How does a small protein hold on to a surface that offers an exposed strand edge, which calls for backbone hydrogen bonds, next to helices that mix greasy side chains with charged ones? That is the problem posed by this site on an NAD-dependent epimerase/dehydratase domain-containing protein from Acetobacteraceae. Nothing here is measured in a lab: structures and outcomes alike are computed.

Target sequence: MPDDRYRIRASVMRLPQVHDRAKQGLITPLIETFRQNGTCAYVGDGSNLWPAAHVLDVARLYRLAIEKGATGAAWHAVAEEGVAMRDIVETLGRRLDLPVRPITPDEAAAFFGRLAMFAGFDMRASSALTRQALGWEAVGPGLITDLEQLEVGD

Starting binder: MKEIFVIIPESFGFFKLKPKKKIEIIDENLVRLPNGNPALVFTKEDKKKITLKELEKLIKKISDFYEKSL

Predicted starting complex, target first:
Amino acid sequence: MPDDRYRIRASVMRLPQVHDRAKQGLITPLIETFRQNGTCAYVGDGSNLWPAAHVLDVARLYRLAIEKGATGAAWHAVAEEGVAMRDIVETLGRRLDLPVRPITPDEAAAFFGRLAMFAGFDMRASSALTRQALGWEAVGPGLITDLEQLEVGD
Amino acid sequence: MKEIFVIIPESFGFFKLKPKKKIEIIDENLVRLPNGNPALVFTKEDKKKITLKELEKLIKKISDFYEKSL
Repeated sequence: MPDDRYRIRASVMRLPQVHDRAKQGLITPLIETFRQNGTCAYVGDGSNLWPAAHVLDVARLYRLAIEKGATGAAWHAVAEEGVAMRDIVETLGRRLDLPVRPITPDEAAAFFGRLAMFAGFDMRASSALTRQALGWEAVGPGLITDLEQLEVGD
Repeated sequence: MKEIFVIIPESFGFFKLKPKKKIEIIDENLVRLPNGNPALVFTKEDKKKITLKELEKLIKKISDFYEKSL
């Protein structure tokens, strides 16, 4: 039961691949799939786009959204509107020292398992309205930069 | 009148469910909605004291929820 002494201001934060050098959203389980299979793969020509933002850029957007306090807003935490899957996968191939190959959409279910529903999909997204409304600027490293420096652990 | 600020993370195009059950408290500024999704909750006083480092930690906890859901 809401107390009549409270006013709730709710908004939505739509998240892309939120990344640092350790984890990168859906790419993190893709990396595990590539290691298990001994091969990196992209679907078709890998032109499908995945949006991305560095975790500290996302943190600054949360802070701006909290300060704004708008009700019913949807904020898009997108620093890079779309990074090509082929670029992601080829970067991982170099970083992980694994071969890279294209696969067909028919092969995706066997290769990716549950991740097949994402691997070939174009998920491009825009933050233009969010940047305009909140004055948000993304200044952190890009997704490819973090993947080039991916922490592989021992 | 006290104001409560709620920010609900969503993946683009995924996990859009309507709440039907009670909210569970995970941490000081982090709850789990009945549909299983995390949400950030702040008072007016929290706005003055929350740091970027704390927000980074909360964001990483949210990422962990999504990773475990796969």

The 70-residue binder lays its first strand along the target's strand, follows it with a loop, and rests its second helix against the target's helices. Mutations are always in the binder. Each step is made on, and compared with, the working design, which is the best so far and initially the starting binder.

Problem: I8 pairs its backbone with target S11 and M13, while loop residue F12 lies against target R14, L15, P16, H76, V78 and A125. What do I8H and F12E do?

Solution: Predicted binding is about the same, so the working design stays. H8 keeps the pairing and meets target V12. E12 has no lasting contact, but binder F15 reaches target F118, which may offset the loss.

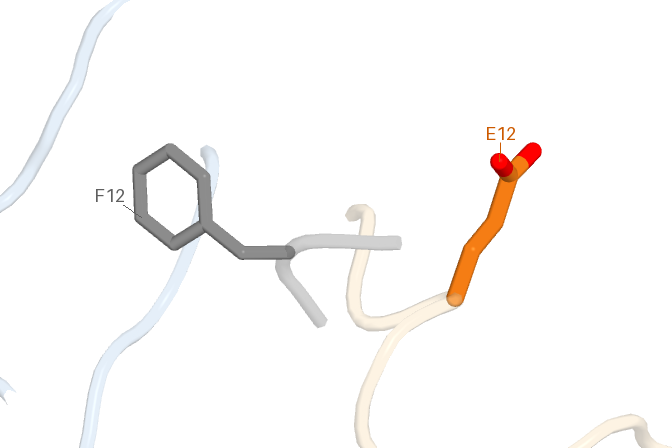
F12E, with the old binder laid onto the new pose and no target residue near enough to draw; close-ups show old side chains in gray, new ones in orange and target residues in blue. Dashes in these pictures mark polar contacts in a single prediction; the text goes by what most predictions agree on, which may be fewer bonds.

Problem: On the binder's strand, E10 touches target V12, pairs with M13 and L15, and forms a salt bridge with R14. S11 only grazes target L15. How do E10Y and S11D fare?

Solution: The modelled interaction hardly changes, and neither is kept. Y10 retains the pairing and lies against target V12 and R14, while D11 stays peripheral. The salt bridge appears replaceable.

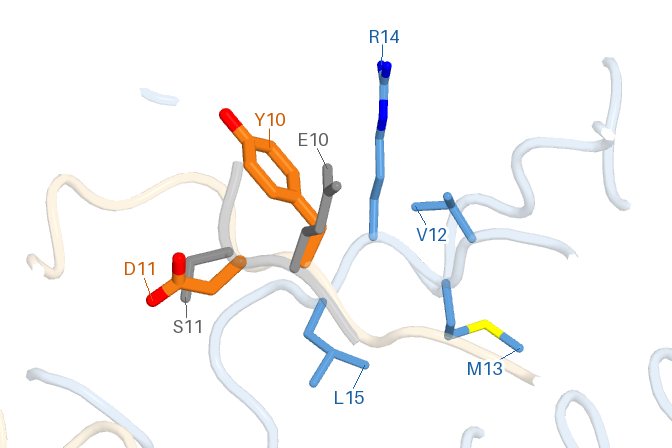
E10Y and S11D beside target V12, M13, R14 and L15.

Problem: Strand residue I4 touches target Y6 and pairs with R7 and R9. At the binder's far end, L70 contacts target L26, P29, L115 and R114. What follows from I4L and L70D?

Solution: The pair performs comparably in silico and is set aside. L4 keeps its contacts and adds target I8, whereas D70 lets go. Binder F15 now meets target R114 and F118, so gains and losses may cancel.

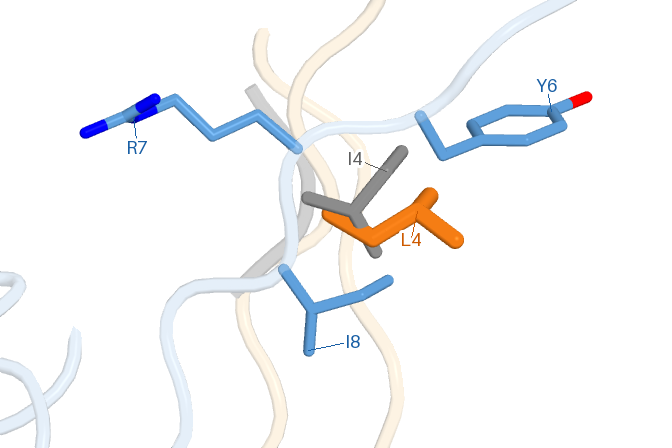
I4L with target Y6, R7 and I8.

Problem: E10 bridges to target R14, and loop residue K16 has no regular partner. What happens with E10M and K16T?

Solution: The effect is computed to be neutral, leaving the working design in place. M10 keeps the strand pairing and hydrogen-bonds to target R14 through its backbone, and T16 remains free. Position 10 seems to rely more on backbone than on charge.

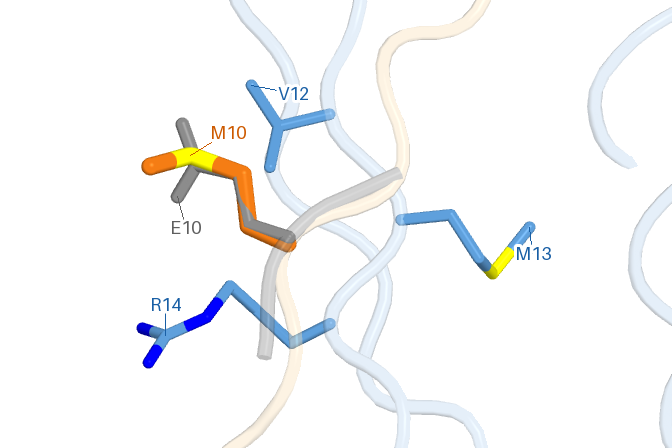
E10M with target V12, M13 and R14.

Problem: I7 reaches from the strand to target M13, Y62, A65 and I66, and L55 reaches from the second helix to target A59, Y62 and R63. What comes of I7L and L55E?

Solution: Predicted binding is far weaker, and both are dropped. The binder cannot be placed reliably, so its new contacts are unknown. Burying a carboxylate near target Y62 could be costly, as could changing the branching at position 7; this step cannot separate the two.

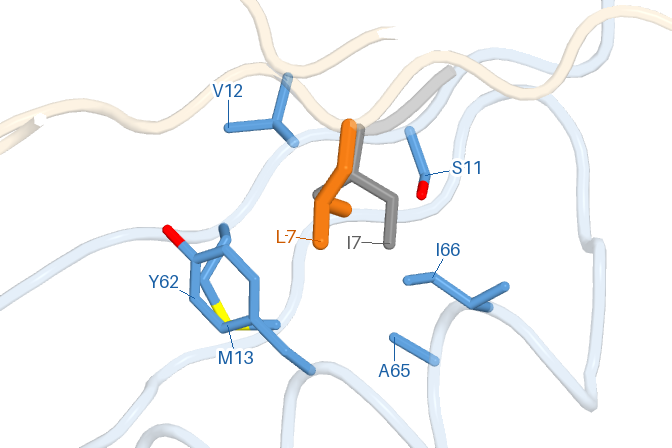
I7L with target M13, Y62, A65 and I66.

Problem: In the second helix, L52 lies across target A59, R60 and R63, and E67 forms a salt bridge with target K23. How does the binder respond to L52N and E67Q?

Solution: It underperforms badly in silico, so the working design stands. N52 hydrogen-bonds to target R63 but leaves A59 and R60, and binder L55 also loses target A59. Q67 trades its bridge for a hydrogen bond to the backbone of target G25. The new polar bonds probably cannot repay the lost nonpolar cover.

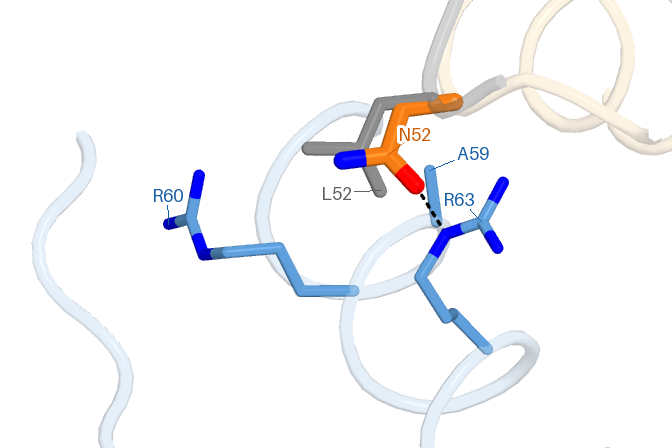
L52N with target A59, R60 and R63.

Problem: S11 merely brushes target L15, while L52 covers target A59, R60 and R63. What is the effect of S11A and L52W?

Solution: The modelled interaction gets weaker, and the pair is discarded. A11 stays marginal and W52 touches the same residues as leucine, though binder I7 loses target M13. The contacts offer little explanation; the bulky ring may alter how the helix sits.

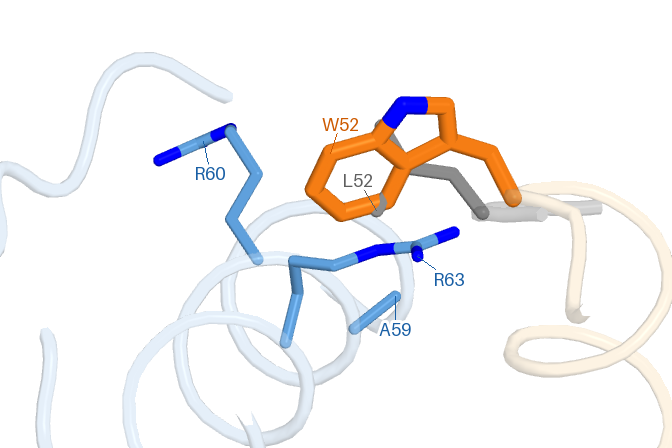
L52W with target A59, R60 and R63.

Problem: Strand residue E3 forms salt bridges with target R7 and R9, and helix residue I59 nestles among target V55, V58, A59 and Y62. What do E3A and I59T change?

Solution: Predicted binding holds roughly steady, and neither is adopted. A3 gives up the bridges, which may be worth little so close to solvent. T59, branched like isoleucine, keeps target V55, V58 and Y62 but not A59.

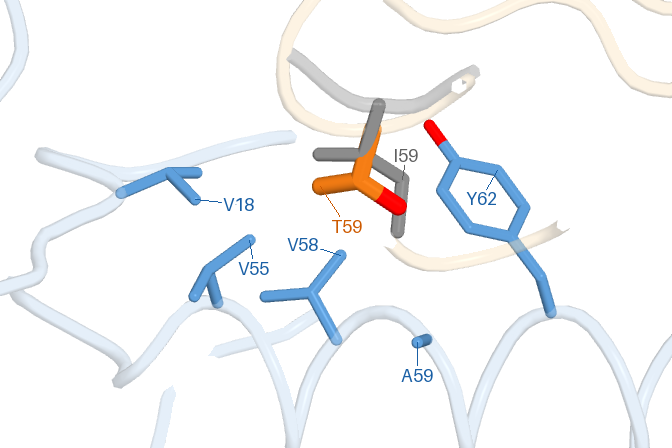
I59T with target V18, V55, V58, A59 and Y62.

Problem: M1 rests on target Y6 and R7, and F12 spreads over the patch around target P16. What about M1Q with F12L?

Solution: The variant matches the working design in silico without replacing it. Q1 only skims the target. L12 retains target R14, L15 and P16 and adds a backbone hydrogen bond with L15, suggesting that an aromatic ring is optional here.

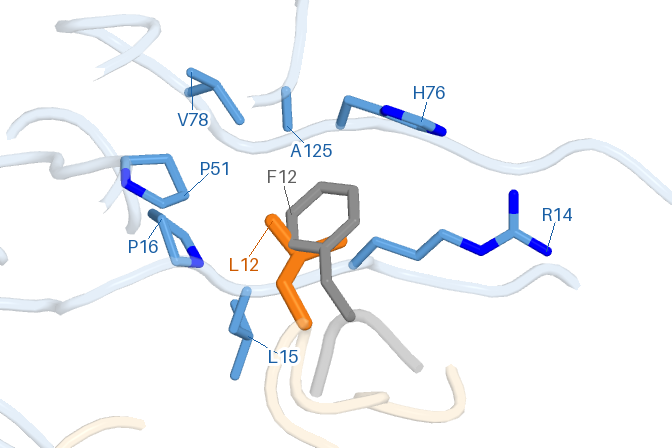
F12L with target R14, L15, P16 and their neighbors.

Problem: F12 occupies that same patch, and its loop neighbor F14 touches target F118 and M123. How do F12M and F14L turn out?

Solution: No clear difference is computed, so both are left behind. M12 keeps most of the patch and bonds to the backbone of target L15, while L14 scarcely reaches target F118. The ring at position 14 may contribute little.

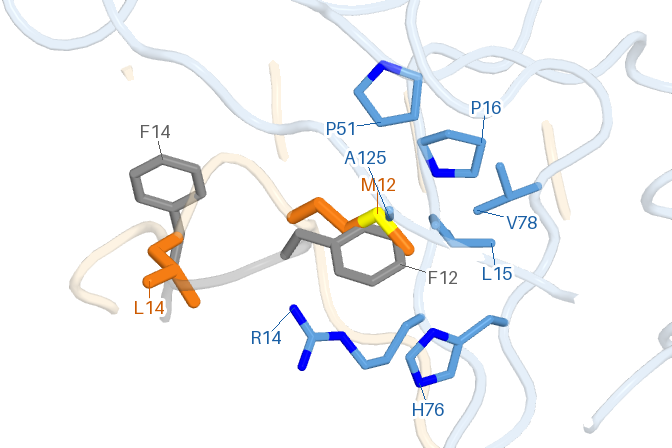
F12M and F14L, with target residues including R14, L15, P16, V78 and A125.

Problem: Helix residue K60 bridges to target D20 and touches V55, while L70 sits against target L26, P29 and L115. What results from K60I and L70K?

Solution: The combination is computed to be unfavorable and is not kept. I60 leaves its partners for target K23, and K70 finds no stable contact. Since L70D also shed its contacts in a neutral step, the lost bridge to target D20 is a plausible cause, though it is not isolated.

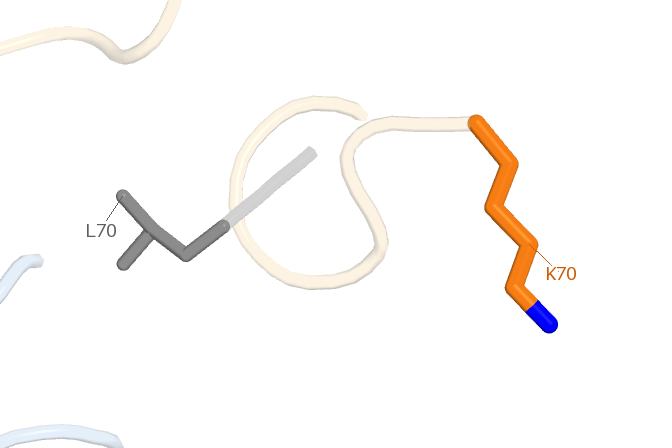
L70K, with the old binder laid onto the new pose and no target residue close enough to show.

Problem: I4 lies beside target Y6 within the paired strands, and L52 spans target A59, R60 and R63. Where do I4W and L52D lead?

Solution: Predicted binding is weaker, and the working design is unchanged. W4 preserves the pairing and adds target I8. D52 gains a salt bridge with target R63 but abandons A59 and R60, which hints that nonpolar fit matters more here than matching charge.

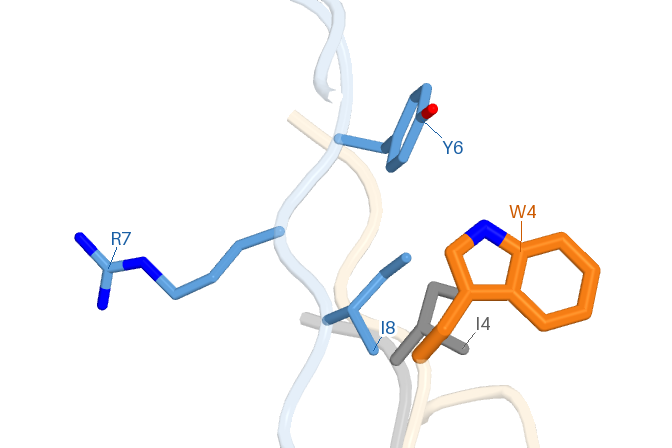
I4W with target Y6, R7 and I8.

Problem: F14 contacts target F118 and M123, and E67 pairs its charge with target K23. What do F14N and E67K bring?

Solution: The modelled interaction stays about level, and neither is retained. N14 just brushes target F118, and K67 just brushes target T28. Neither the ring nor this salt bridge appears essential.

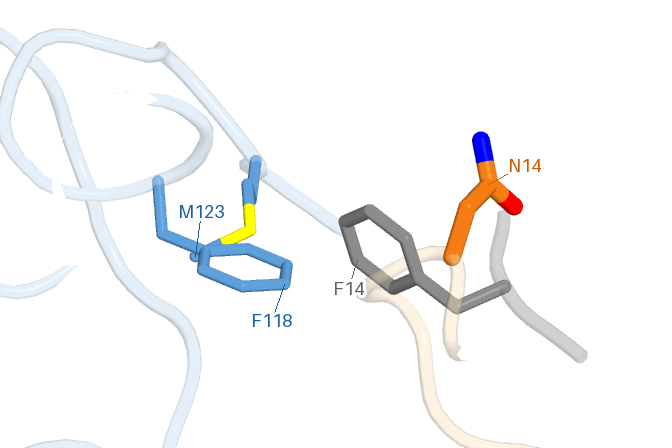
F14N with target F118 and M123.

Problem: I4 touches target Y6, and F12 covers target R14, L15, P16, H76, V78 and A125. How do I4L and F12I perform together?

Solution: They outperform the working design in silico, and both are carried forward. L4 has the same contacts as isoleucine. I12 gives up target H76 and V78, gains P51 and forms a backbone hydrogen bond with L15. Its branched shape may suit the patch, since leucine and methionine made that bond without a gain, but I4L may share the credit.

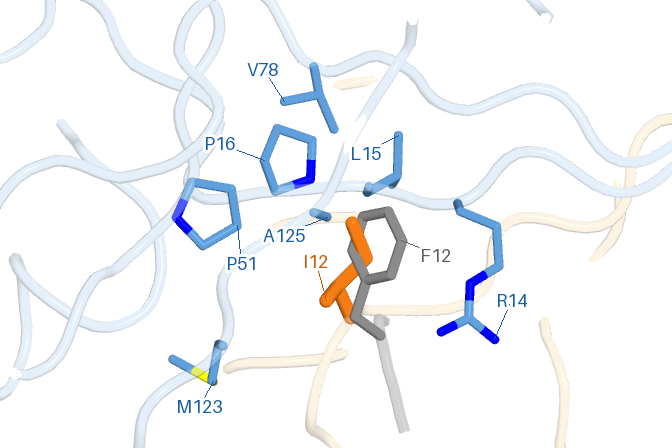
F12I with target R14, L15, P16, P51 and A125.

Problem: E10 still bridges to target R14, and L52 still covers target A59, R60 and R63. What is the outcome of E10D and L52M?

Solution: The modelled interaction gets weaker, so both are dropped. D10 keeps the bridge and the pairing but leaves target V12. M52 retains leucine's partners, yet binder L55 loses target A59. A flexible methionine may seat the helix less well, although the contacts do not settle the cause.

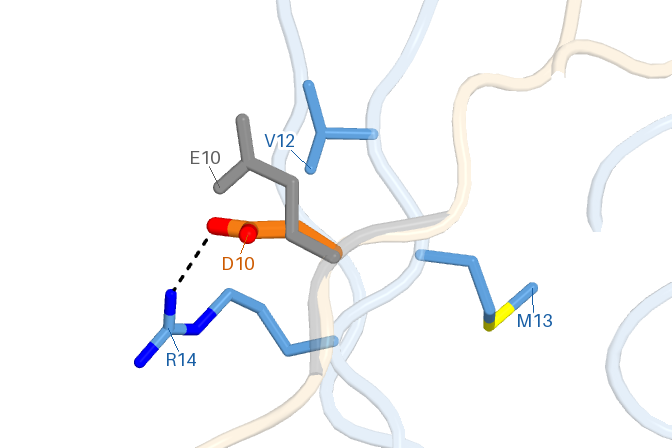
E10D with target V12, M13 and R14.

Problem: L4 rests against target Y6, and L52 against target A59, R60 and R63. What happens on making L4V and L52Q?

Solution: These are computed to be strongly unfavorable and are rejected. V4 keeps its contacts. Q52 hydrogen-bonds to the backbone of target L56 but leaves R63, and binder L55 again loses target A59. Polar, bulky and flexible replacements for L52 have all accompanied setbacks, which points to leucine's particular fit, though each came with another mutation.

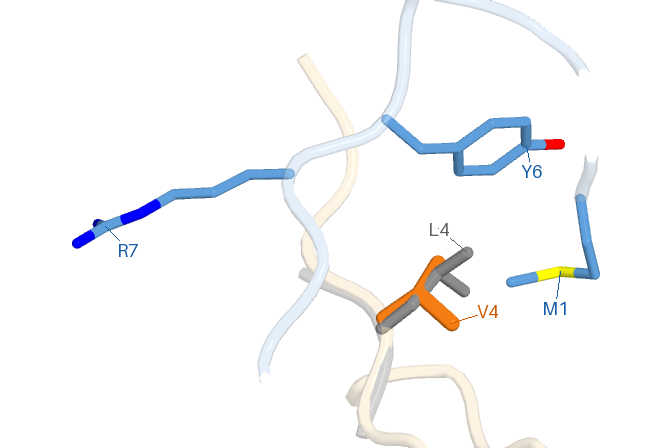
L4V with target M1, Y6 and R7.

Problem: E10 has its salt bridge with target R14, and loop residue G13 hardly reaches target F118 and M123. What do E10K and G13A do?

Solution: Predicted binding is stronger, and this becomes the working design. K10 keeps the pairing, and both it and binder S11 hydrogen-bond to target R14 through their backbones. A13 settles against target F118 and M123. Its methyl group may fill a gap and steady the loop, though its share of the gain is unknown.

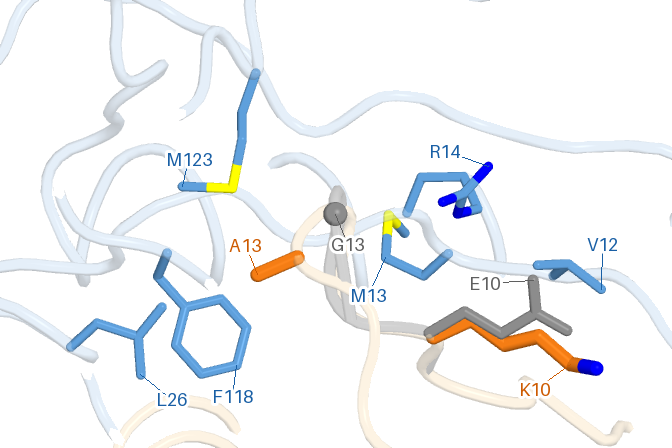
E10K and G13A with target V12, M13, R14, F118 and M123.

Problem: P9 touches target L15 from the binder's strand, and E67 bridges to target K23. How do P9S and E67M fare?

Solution: The modelled interaction gets stronger, and both join the working design. S9 hydrogen-bonds to target Y62. M67 lies against target G25, L26 and P29, a nonpolar surface that glutamine and lysine did not cover in this way, and binder F15 reaches target F118. Either the new hydrogen bond or the added burial could be responsible.

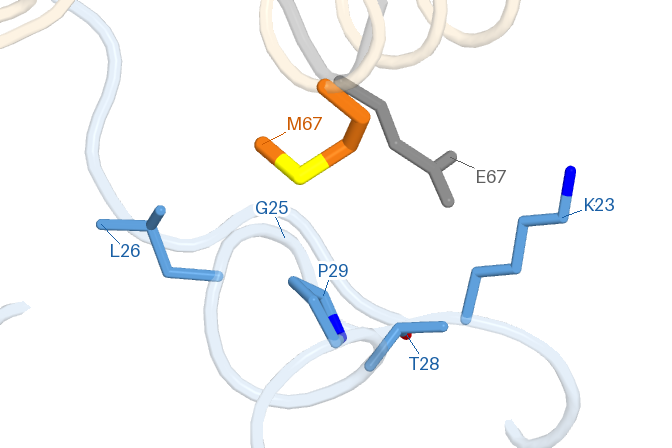
E67M with target K23, G25, L26, T28 and P29.

Problem: I12 fits among target R14, L15, P16, P51 and A125, and L70 contacts target L26, P29, R114, L115 and F118. What follows from I12Q and L70W?

Solution: The variant underperforms in silico and is not adopted. Q12 hydrogen-bonds to the backbone of target M123 but no longer lies against R14, L15, P16 or A125. W70 loses target P29. Either loss of nonpolar fit could matter, although the starting binder tolerated charged residues at both positions.

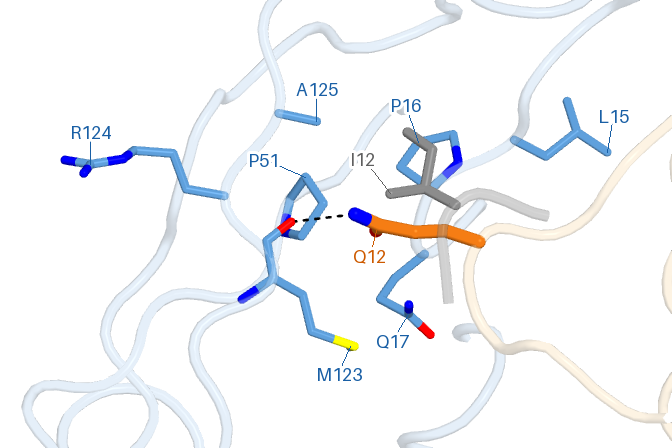
I12Q with target L15, P16, P51, M123 and A125.

The best design overall carries I4L, P9S, E10K, F12I, G13A and E67M, and its predicted binding is far stronger than that of the starting binder, with a confidently modelled interface.

Final binder: MKELFVIISKSIAFFKLKPKKKIEIIDENLVRLPNGNPALVFTKEDKKKITLKELEKLIKKISDFYMKSL

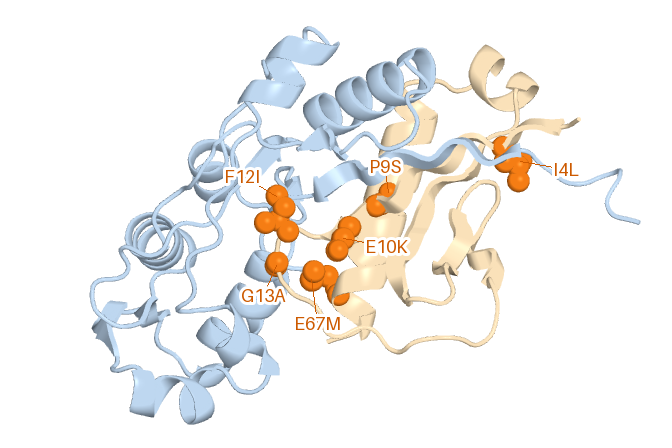
The final complex, with the target in pale blue, the binder in pale orange and side chains that differ from the start as orange spheres.

What, then, does this target want from a binder? The predictions favor a strand that pairs with target R7 through L15, using the backbones of binder positions 2, 4, 6, 8, 10 and 12. Side chains at positions 4, 8 and 10 can vary, and the salt bridges from binder E3 and E10 seem dispensable.

They also favor aliphatic side chains on the target helix bearing A59, Y62, R63 and I66, supplied by binder I7, L52, L55 and I59. L52 has the most consistent support, while I7 and L55 were changed only together and position 59 tolerates threonine. The improving steps add a branched I12 near target P16 and P51, a small A13 against target F118 and M123, a hydroxyl at position 9 for target Y62, and a nonpolar M67 over target L26 and P29. Each arrived as half of a pair, so its individual worth remains an inference.

The predictions argue against replacing binder L52, even to gain a hydrogen bond or salt bridge, and against combining I7L with a charge at position 55. More tentatively, they favor keeping binder K60 beside target D20 and leucine at position 70.